# Side-chain swaps in a minibinder for a Listeria glycosyltransferase

The target is a glycosyltransferase family 4 protein from Listeria aquatica, possibly just one domain of it.

Target sequence: MFILCVVSKKKVVQLRLIGPIDEGLKKTLQNYSITHGIDQQIQFLGRLGYREIWEELRQTDLGLCLLHPVPNYVESLPTKFFEYMAAGVPIVASNFPLWEEFFAINHVGLTCSPYQIEQLAGELAEIIETDDLLKFWANEGRRRFLEDYCWEQEEAKLIAFYKEVSVK

Starting minibinder: SKEGKPLAKLIARLADFAFLDEMSEEDRSALFDLLDENGIDALEFAEWFNEKGEFSASQWRAAVEQYLKEQEAAQ

A model of the two together, with the target as the first chain:
């Protein structure tokens, strides 16, 4: 699931959720949003195709990947990081050691502890208001992707293509 | 801005639901049904579940039972 923040010209934040979501979780988020008067700032877009996801990313000001430590996540880099970087979308992610190292090298956003909710909320609120920093991370993400990671993604596509041709 | 604070808190609290990724779709549905049956706010439960740190995701039924016991003791 993609969790995307779009900031309007009036500095009103829109949260866009792409992908399947448990009905109970969706109801929970909707009830919270109504209770706090933010129900017009949350959109559940459901499953989207690759083209539609790319179109949403191009409109996005901040991409999220905030997870608690699960073994599968902490030992690898999520594909979303490369998709965000390619689209010029700054990232806020969990502070897993591997992810912290990646962010320190590439300057693509920030990492936060998912266990420190009030601190995380304060940091998110401040980042959304900081246009110059968002632009810096977006430009660095796209630059780093094109310079250092684009070939690795194209290699995967090339390998898949050769597999397809080889079956012939 | 002041308008962004509730949304930013909601975004931050979504991380509390990461344990759902270790659960089957059937078990996730059953969890939410059980929370709903008992009038439990899922955001509060998820925060407690992670802060407690004593249960795996597969032990979600036992976790809900313990949560209810602690709520009763706090009355």
């Amino acid at each position: 699931m993609f969790i995307l923040c779009v900031v309007s010209k009036k500095k009103v934040v829109q949260l866009r959720l792409i992908g399947p979501i448990d009905e109970g979780l969706k109801k929970t988020l909707q009830n919270y949003s109504i209770t706090h008067g933010i129900d017009q700032q949350i959109q559940f877009l459901g499953r989207l195709g690759y083209r539609e996801i790319w179109e949403e990313l191009r409109q996005t000001d901040l991409g999220l990947c905030l997870l608690h430590p699960v073994p599968n996540y902490v030992e690898s880099l999520p594909t979303k990081f490369f998709e965000y970087m390619a689209a010029g979308v700054p990232i806020v992610a969990s502070n897993f050691p591997l992810w912290e190292e990646f962010f320190a090298i590439n300057h693509v956003g920030l990492t936060c502890s998912p266990y420190q909710i009030e601190q995380l909320a304060g940091e998110l609120a401040e980042i959304i208001e900081t246009d110059d920093l968002l632009k810096f991370w977006a430009n660095e993400g796209r630059r780093r992707f094109l310079e250092d990671y684009c070939w690795e993604q194209e290699e995967a596509k090339l390998i898949a293509f050769y597999k397809e041709v080889s079956v012939k | 801005s002041k308008e962004g604070k509730p949304l930013a808190k909601l975004i931050a609290r979504l991380a509390d639901f990461a344990f759902l990724d270790e659960m089957s779709e059937e078990d996730r549905s059953a969890l939410f049904d059980l929370l709903d049956e008992n009038g439990i706010d899922a955001l509060e439960f998820a925060e407690w579940f992670n802060e407690k740190g004593e249960f795996s995701a597969s032990q979600w039924r036992a976790a809900v039972e313990q949560y209810l016991k602690e709520q009763e003791a706090a009355q």

Every structure and outcome here comes from computer prediction, with nothing measured in a lab.

## Round 1: L7F

If the L7F variant were made, would it lose grip on the target? Yes, its grip is predicted to loosen.

Leu7, on the binder's first helix, nestles among the target's Val13, Leu15, Ile38 and Ile42. Phenylalanine gives up Ile42 and reaches the polar Gln14 and Gln41, while binder Pro6, Ala8 and Ala12 lose contacts. The ring probably fits this aliphatic pocket less well. The starting design remains the incumbent.

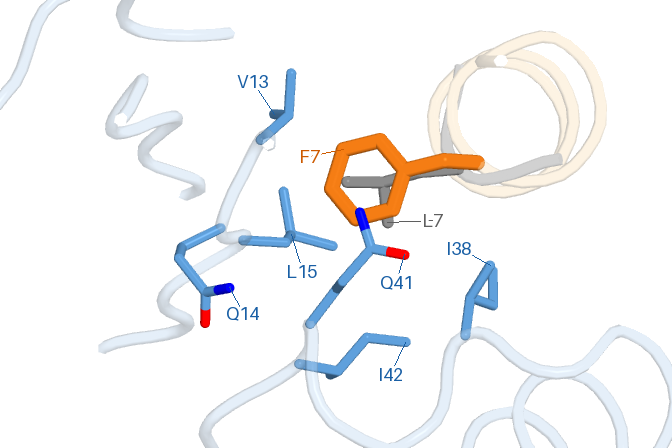
L7F beside target Val13, Leu15, Ile38 and Ile42, with the old side chain gray, the new one orange and target residues blue. Dashes in these pictures mark polar contacts in a single prediction; the description keeps to bonds found in a majority of the models.

## Round 2: A18S

What is the call on A18S: keep, cut or indifferent? Keep, since predicted binding improves.

Ala18, farther along the first helix, rests against Leu67 and His68 in a target loop. Serine stays against His68 and hydrogen-bonds to its backbone, although binder Ala15 loses its own backbone bond to that residue. A small hydroxyl seems well suited to a loop with a backbone group available. A18S is carried forward in the new incumbent.

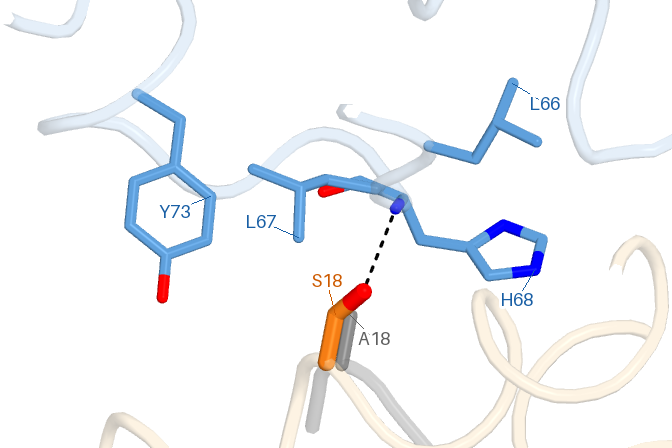
A18S with target Leu66, Leu67, His68 and Tyr73.

## Round 3: D16E and F32H

Is it true that D16E with F32H would leave binding unaffected? No, predicted binding drops sharply.

Binder Asp16 hydrogen-bonds to target His68, whereas the longer glutamate finds no lasting partner. On the second helix, Phe32 covers target Asp22, Gly24 and Leu25. Histidine keeps those neighbors and adds a hydrogen bond to Asp22, but offers a less hydrophobic cover. Either swap could be responsible, and both are dropped.

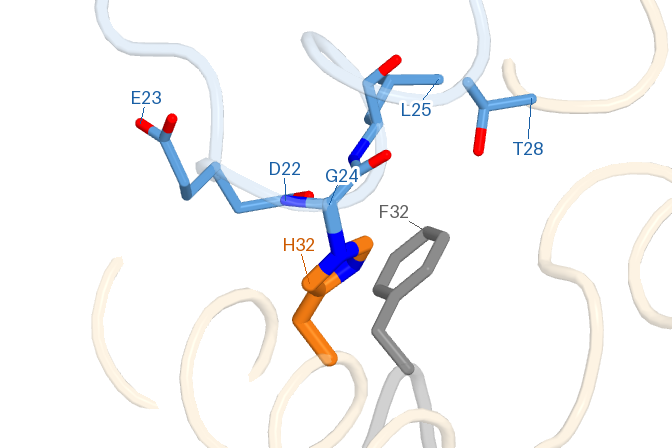
F32H with target Asp22, Gly24, Leu25 and Thr28.

## Round 4: A15Y

Which binds more tightly, the A15Y variant or the incumbent? The incumbent, by a wide predicted margin.

Ala15 faces target Leu66 and Leu67 from the first helix. Tyrosine extends to His68, Ser94 and Pro114 and makes hydrogen bonds with Leu67 and His68. Those gains do not explain the result; perhaps the ring is too bulky for the helix to sit comfortably against this loop. Alanine stays.

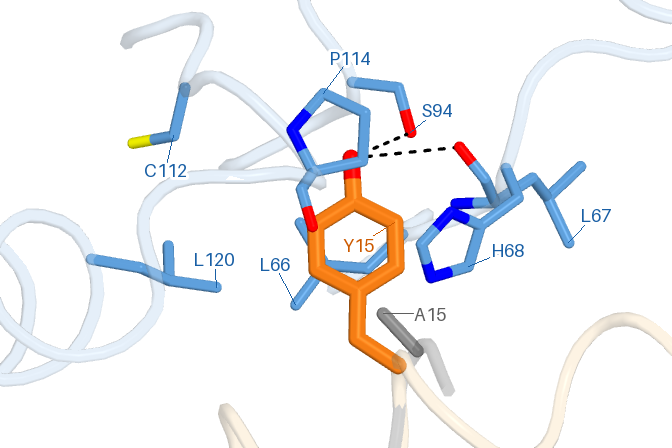
A15Y with target Leu66, Leu67, His68, Ser94 and Pro114.

## Round 5: A15R and R28H

Would A15R with R28H weaken the binder's hold? Yes, the modelled hold becomes far weaker.

Arginine at binder position 15 reaches beyond the leucines to hydrogen-bond with target His68 and the backbone of Pro114. On the second helix, Arg28 has a salt bridge with target Asp22, which histidine reduces to simple contact. Crowding at 15, the missing bridge or both may be the cause. Neither swap is kept.

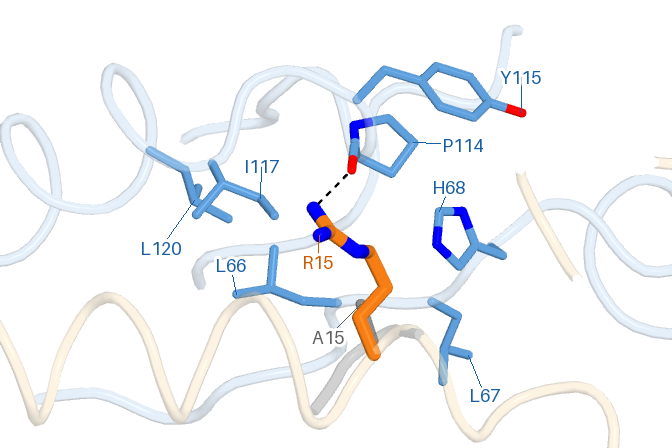
A15R with target Leu66, Leu67, His68 and Pro114.

## Round 6: L34M

Keep, cut or indifferent for L34M? Indifferent, as predicted binding is about flat.

Position 34, on the binder's second helix, has no regular contact with the target as leucine or methionine, so a similar hydrophobic side chain presumably matters little. Elsewhere, binder Asp36 gains a salt bridge to target Lys27, and binder Ser1 loses its backbone hydrogen bond to target Glu129. The incumbent stands.

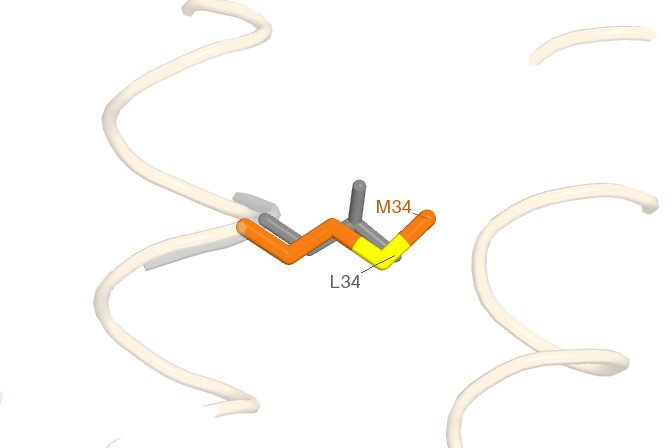
L34M, with no target residue near enough to draw.

## Round 7: E22L and R28E

Would binding be untouched by E22L with R28E? No, it is expected to fall.

Binder Glu22 leans on target Val70, and leucine does the same. At binder position 28, glutamate replaces the salt bridge to target Asp22 with two negative charges close together. Repulsion is the natural suspect, though the pairing prevents a firm verdict. Both swaps are discarded.

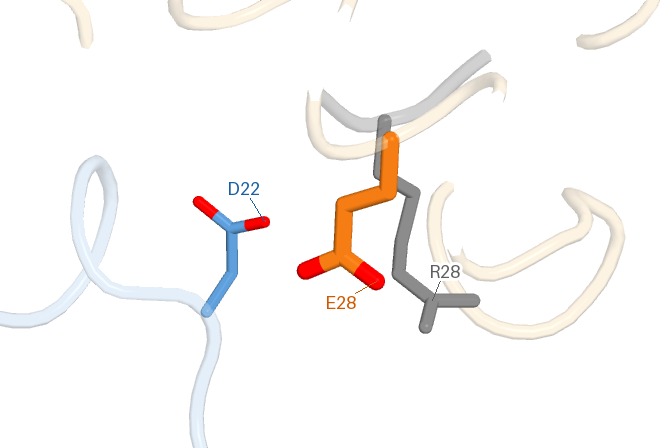
R28E next to target Asp22.

## Round 8: K9V

Between K9V and the incumbent, which holds the target better? The incumbent is predicted to, and by a long way.

Binder Lys9 lies against target Ala121 and forms a salt bridge with Glu118. With valine, the complex cannot be modelled reliably, so no new contacts can be read. Valine removes the charge and also branches close to the backbone, which tends to destabilize a helix; this round cannot separate the two effects. The swap is dropped.

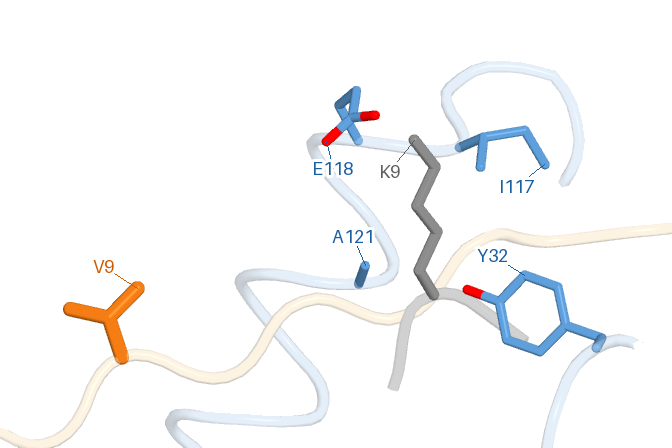
K9V laid onto the earlier design's pose, with target Tyr32, Ile117, Glu118 and Ala121.

## Round 9: L14N and R28Q

Would a variant carrying L14N and R28Q lose grip? Yes, the predicted loss is large.

Leu14, on the first helix, meets the target's hydrophobic Ile3 and Leu29, while binder Arg28 pairs with target Asp22. The variant yields no trustworthy placement on the target. Asparagine would put a polar amide in greasy surroundings and glutamine cannot form a salt bridge, so either could contribute. The incumbent is unchanged.

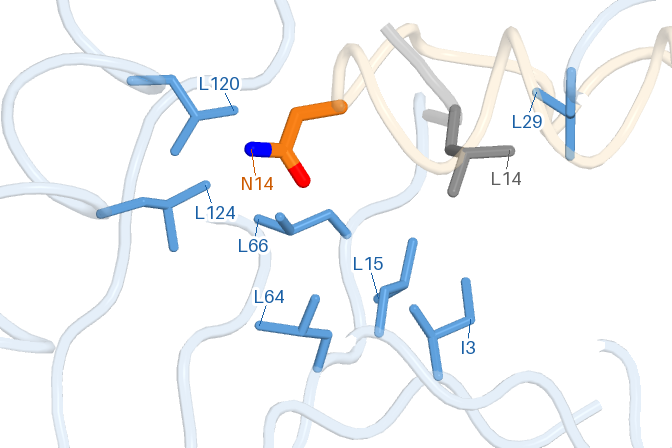
L14N laid onto the earlier design's pose, with target Ile3, Leu15, Leu29 and Leu64.

## Round 10: A12P and F17Y

Should A12P with F17Y be kept or cut, or does it not matter? Cut, because computed binding is far worse.

Binder Ala12 tucks against Ile117, Leu120 and Ala121 on a target helix, and binder Phe17 touches target Leu25. Where the variant sits is uncertain. Proline probably disrupts the first helix at a close contact, but tyrosine's added hydroxyl is not tested separately.

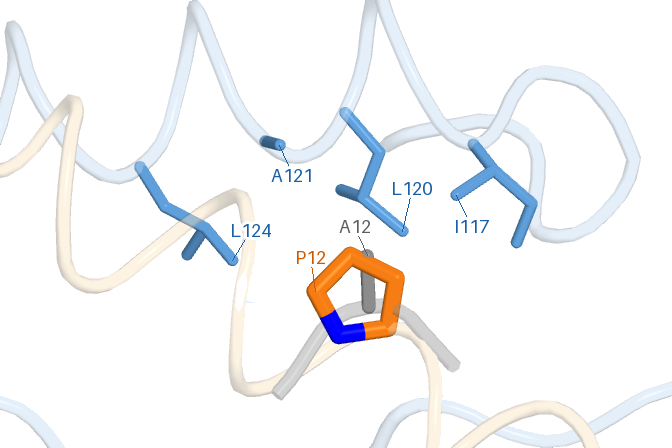
A12P laid onto the earlier design's pose, with target Ile117, Leu120, Ala121 and Leu124.

## Round 11: A15L and F32S

Is it true that A15L with F32S makes no difference? No, the prediction shows a steep drop in binding.

Leucine at binder position 15 adds target His68 and Pro114 to alanine's neighbors. Serine at 32 abandons target Gly24 and Leu25 and only grazes Asp22. Binder Pro6 also loses its backbone hydrogen bond to target Tyr32. Extra bulk at 15 and lost hydrophobic cover at 32 are both plausible causes, and neither swap is retained.

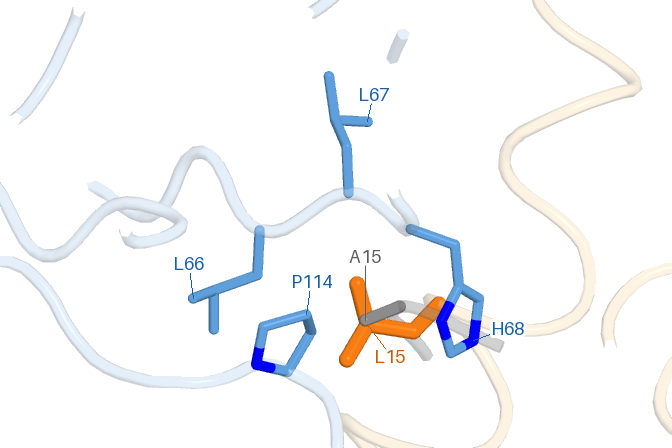
A15L with target Leu66, Leu67, His68 and Pro114.

## Round 12: L43V

Compare L43V with the incumbent: which binds more tightly? The prediction favors the incumbent.

From the third helix, Leu43 spans target Thr28 and Tyr32. The shorter valine reaches only Tyr32. Nearby contacts rearrange: binder Leu10 gains target Ile38 and Ile42, while binder Pro6 loses His36 and its bond to Tyr32. Leucine's length seems to help brace this part of the interface, and it stays.

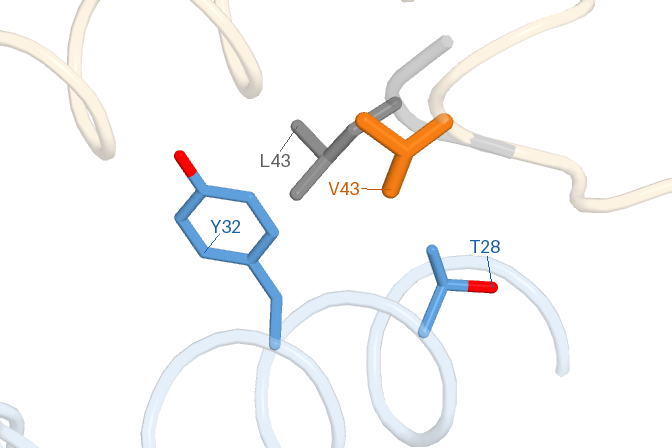
L43V with target Thr28 and Tyr32.

## Round 13: E22V and F32V

Would E22V with F32V loosen the grip? Yes, greatly, according to the prediction.

Valine at binder position 22 preserves the contact with target Val70. At 32, valine merely brushes target Asp22 and no longer covers Gly24 or Leu25, and the binder shifts on the target. The missing ring looks the likelier cause, although the swaps are not separated. Both are set aside.

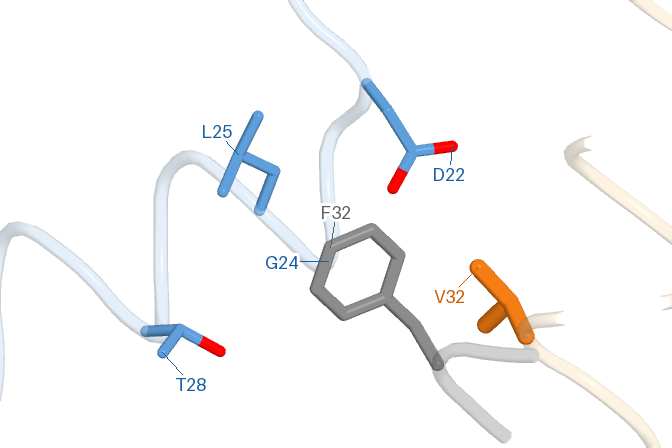
F32V with target Asp22, Gly24, Leu25 and Thr28.

## Round 14: A12V

What about A12V: keep, cut or indifferent? Cut, as modelled binding worsens dramatically.

Binder Ala12 fits its methyl group against target Ile117, Leu120 and Ala121. Valine is only modestly larger, yet the variant has no dependable docked structure. There is probably little spare room between these helices, and valine's poor helix preference may add to the cost. This agrees with the earlier proline variant, but here the swap acts alone.

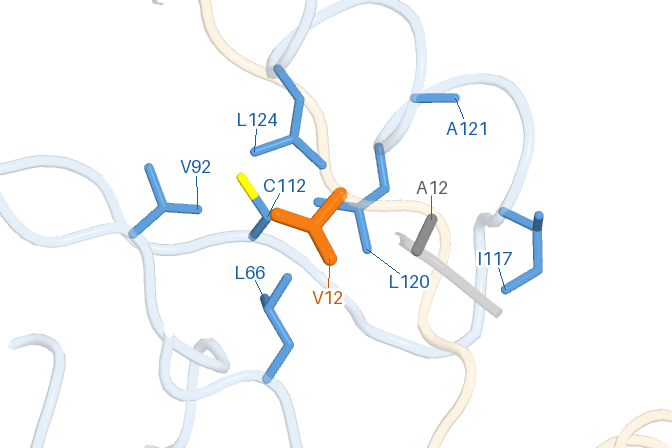
A12V laid onto the earlier design's pose, with target Ile117, Leu120, Ala121 and Leu124.

## Round 15: L10M and L20M

Would L10M with L20M leave binding as it is? No, predicted binding declines.

On the first helix, Leu10 sits against target Leu29 and Tyr32; methionine keeps both and adds Ile42. Binder Leu20 skims target Asp22 and Leu25, and methionine skims only Asp22. These small changes do not clearly account for the decline, though methionine's flexibility may play a part. Both leucines stay.

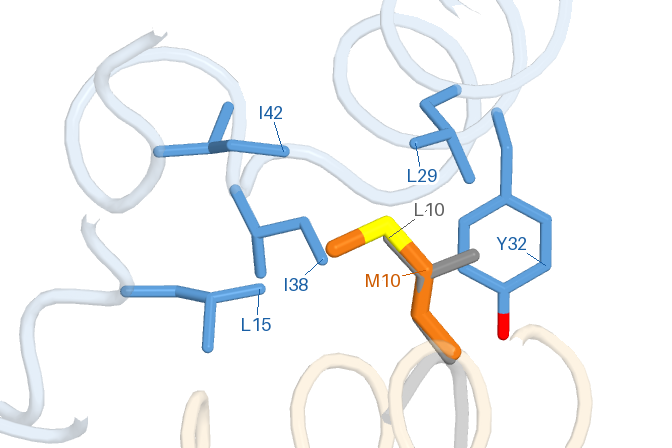
L10M with target Leu29, Tyr32, Ile38 and Ile42.

## Round 16: K9L and D16S

Which binds more tightly, the incumbent or the variant with K9L and D16S? The variant is predicted to.

Leucine at binder position 9 keeps target Ala121 and gives up the salt bridge to Glu118. Serine at 16 trades the hydrogen bond to target His68 for glancing contact with His68 and Ile117, and binder Glu47 now meets Ile117. Neither lost bond is therefore indispensable, which suggests that valine's trouble at 9 comes from its shape. Leucine suits a helix and the nonpolar Ala121, but neither swap can claim the gain alone. Both are carried forward.

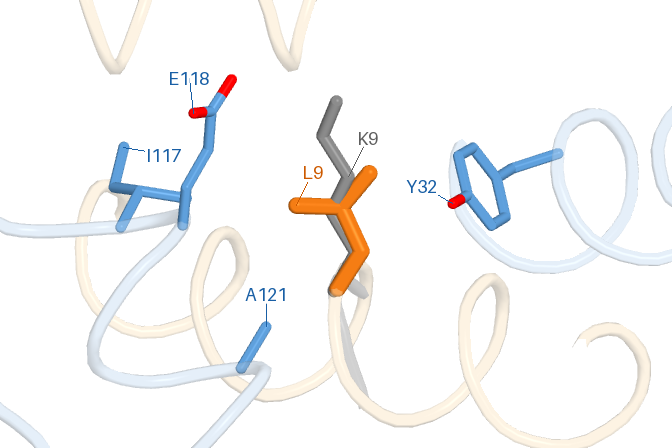
K9L with target Tyr32, Ile117, Glu118 and Ala121.

## The final design: K9L, D16S and A18S

The best design overall combines these three swaps. Its interface is modelled with confidence, and it is predicted to bind far better than the start.

Final sequence: SKEGKPLALLIARLASFSFLDEMSEEDRSALFDLLDENGIDALEFAEWFNEKGEFSASQWRAAVEQYLKEQEAAQ

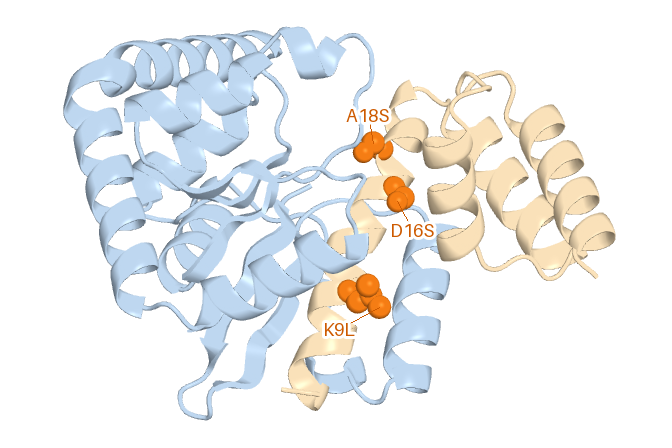
The final complex, with the target pale blue, the binder pale orange and side chains that differ from the start as orange spheres.

## What this target wants from a binder

The predictions favor a first helix that lays aliphatic side chains into the target's hydrophobic surface: Leu7 toward Val13 and Ile42, Leu10 and Leu14 toward Leu29, and the untested Ile11 toward Leu64 and Leu124. They favor alanine at binder positions 12 and 15, close against the target's Ile117–Ala121 stretch and Leu66. Serine at 18 supplies a hydrogen bond to the backbone of target His68, and Leu9 with Ser16 is favored as a pair.

On the other helices, Leu43 supplies the reach to span target Thr28 and Tyr32. Phe32 over target Gly24 and Leu25, and Arg28 opposite target Asp22, also look worth keeping, although they are only ever replaced alongside another swap.

The predictions argue against a bulky ring at 7, larger side chains at 12 or 15, valine at 9 or 43 and, less certainly, a polar residue at 14 or a negative charge at 28. Added contacts alone are a poor guide here, and the fit of each side chain appears to matter more.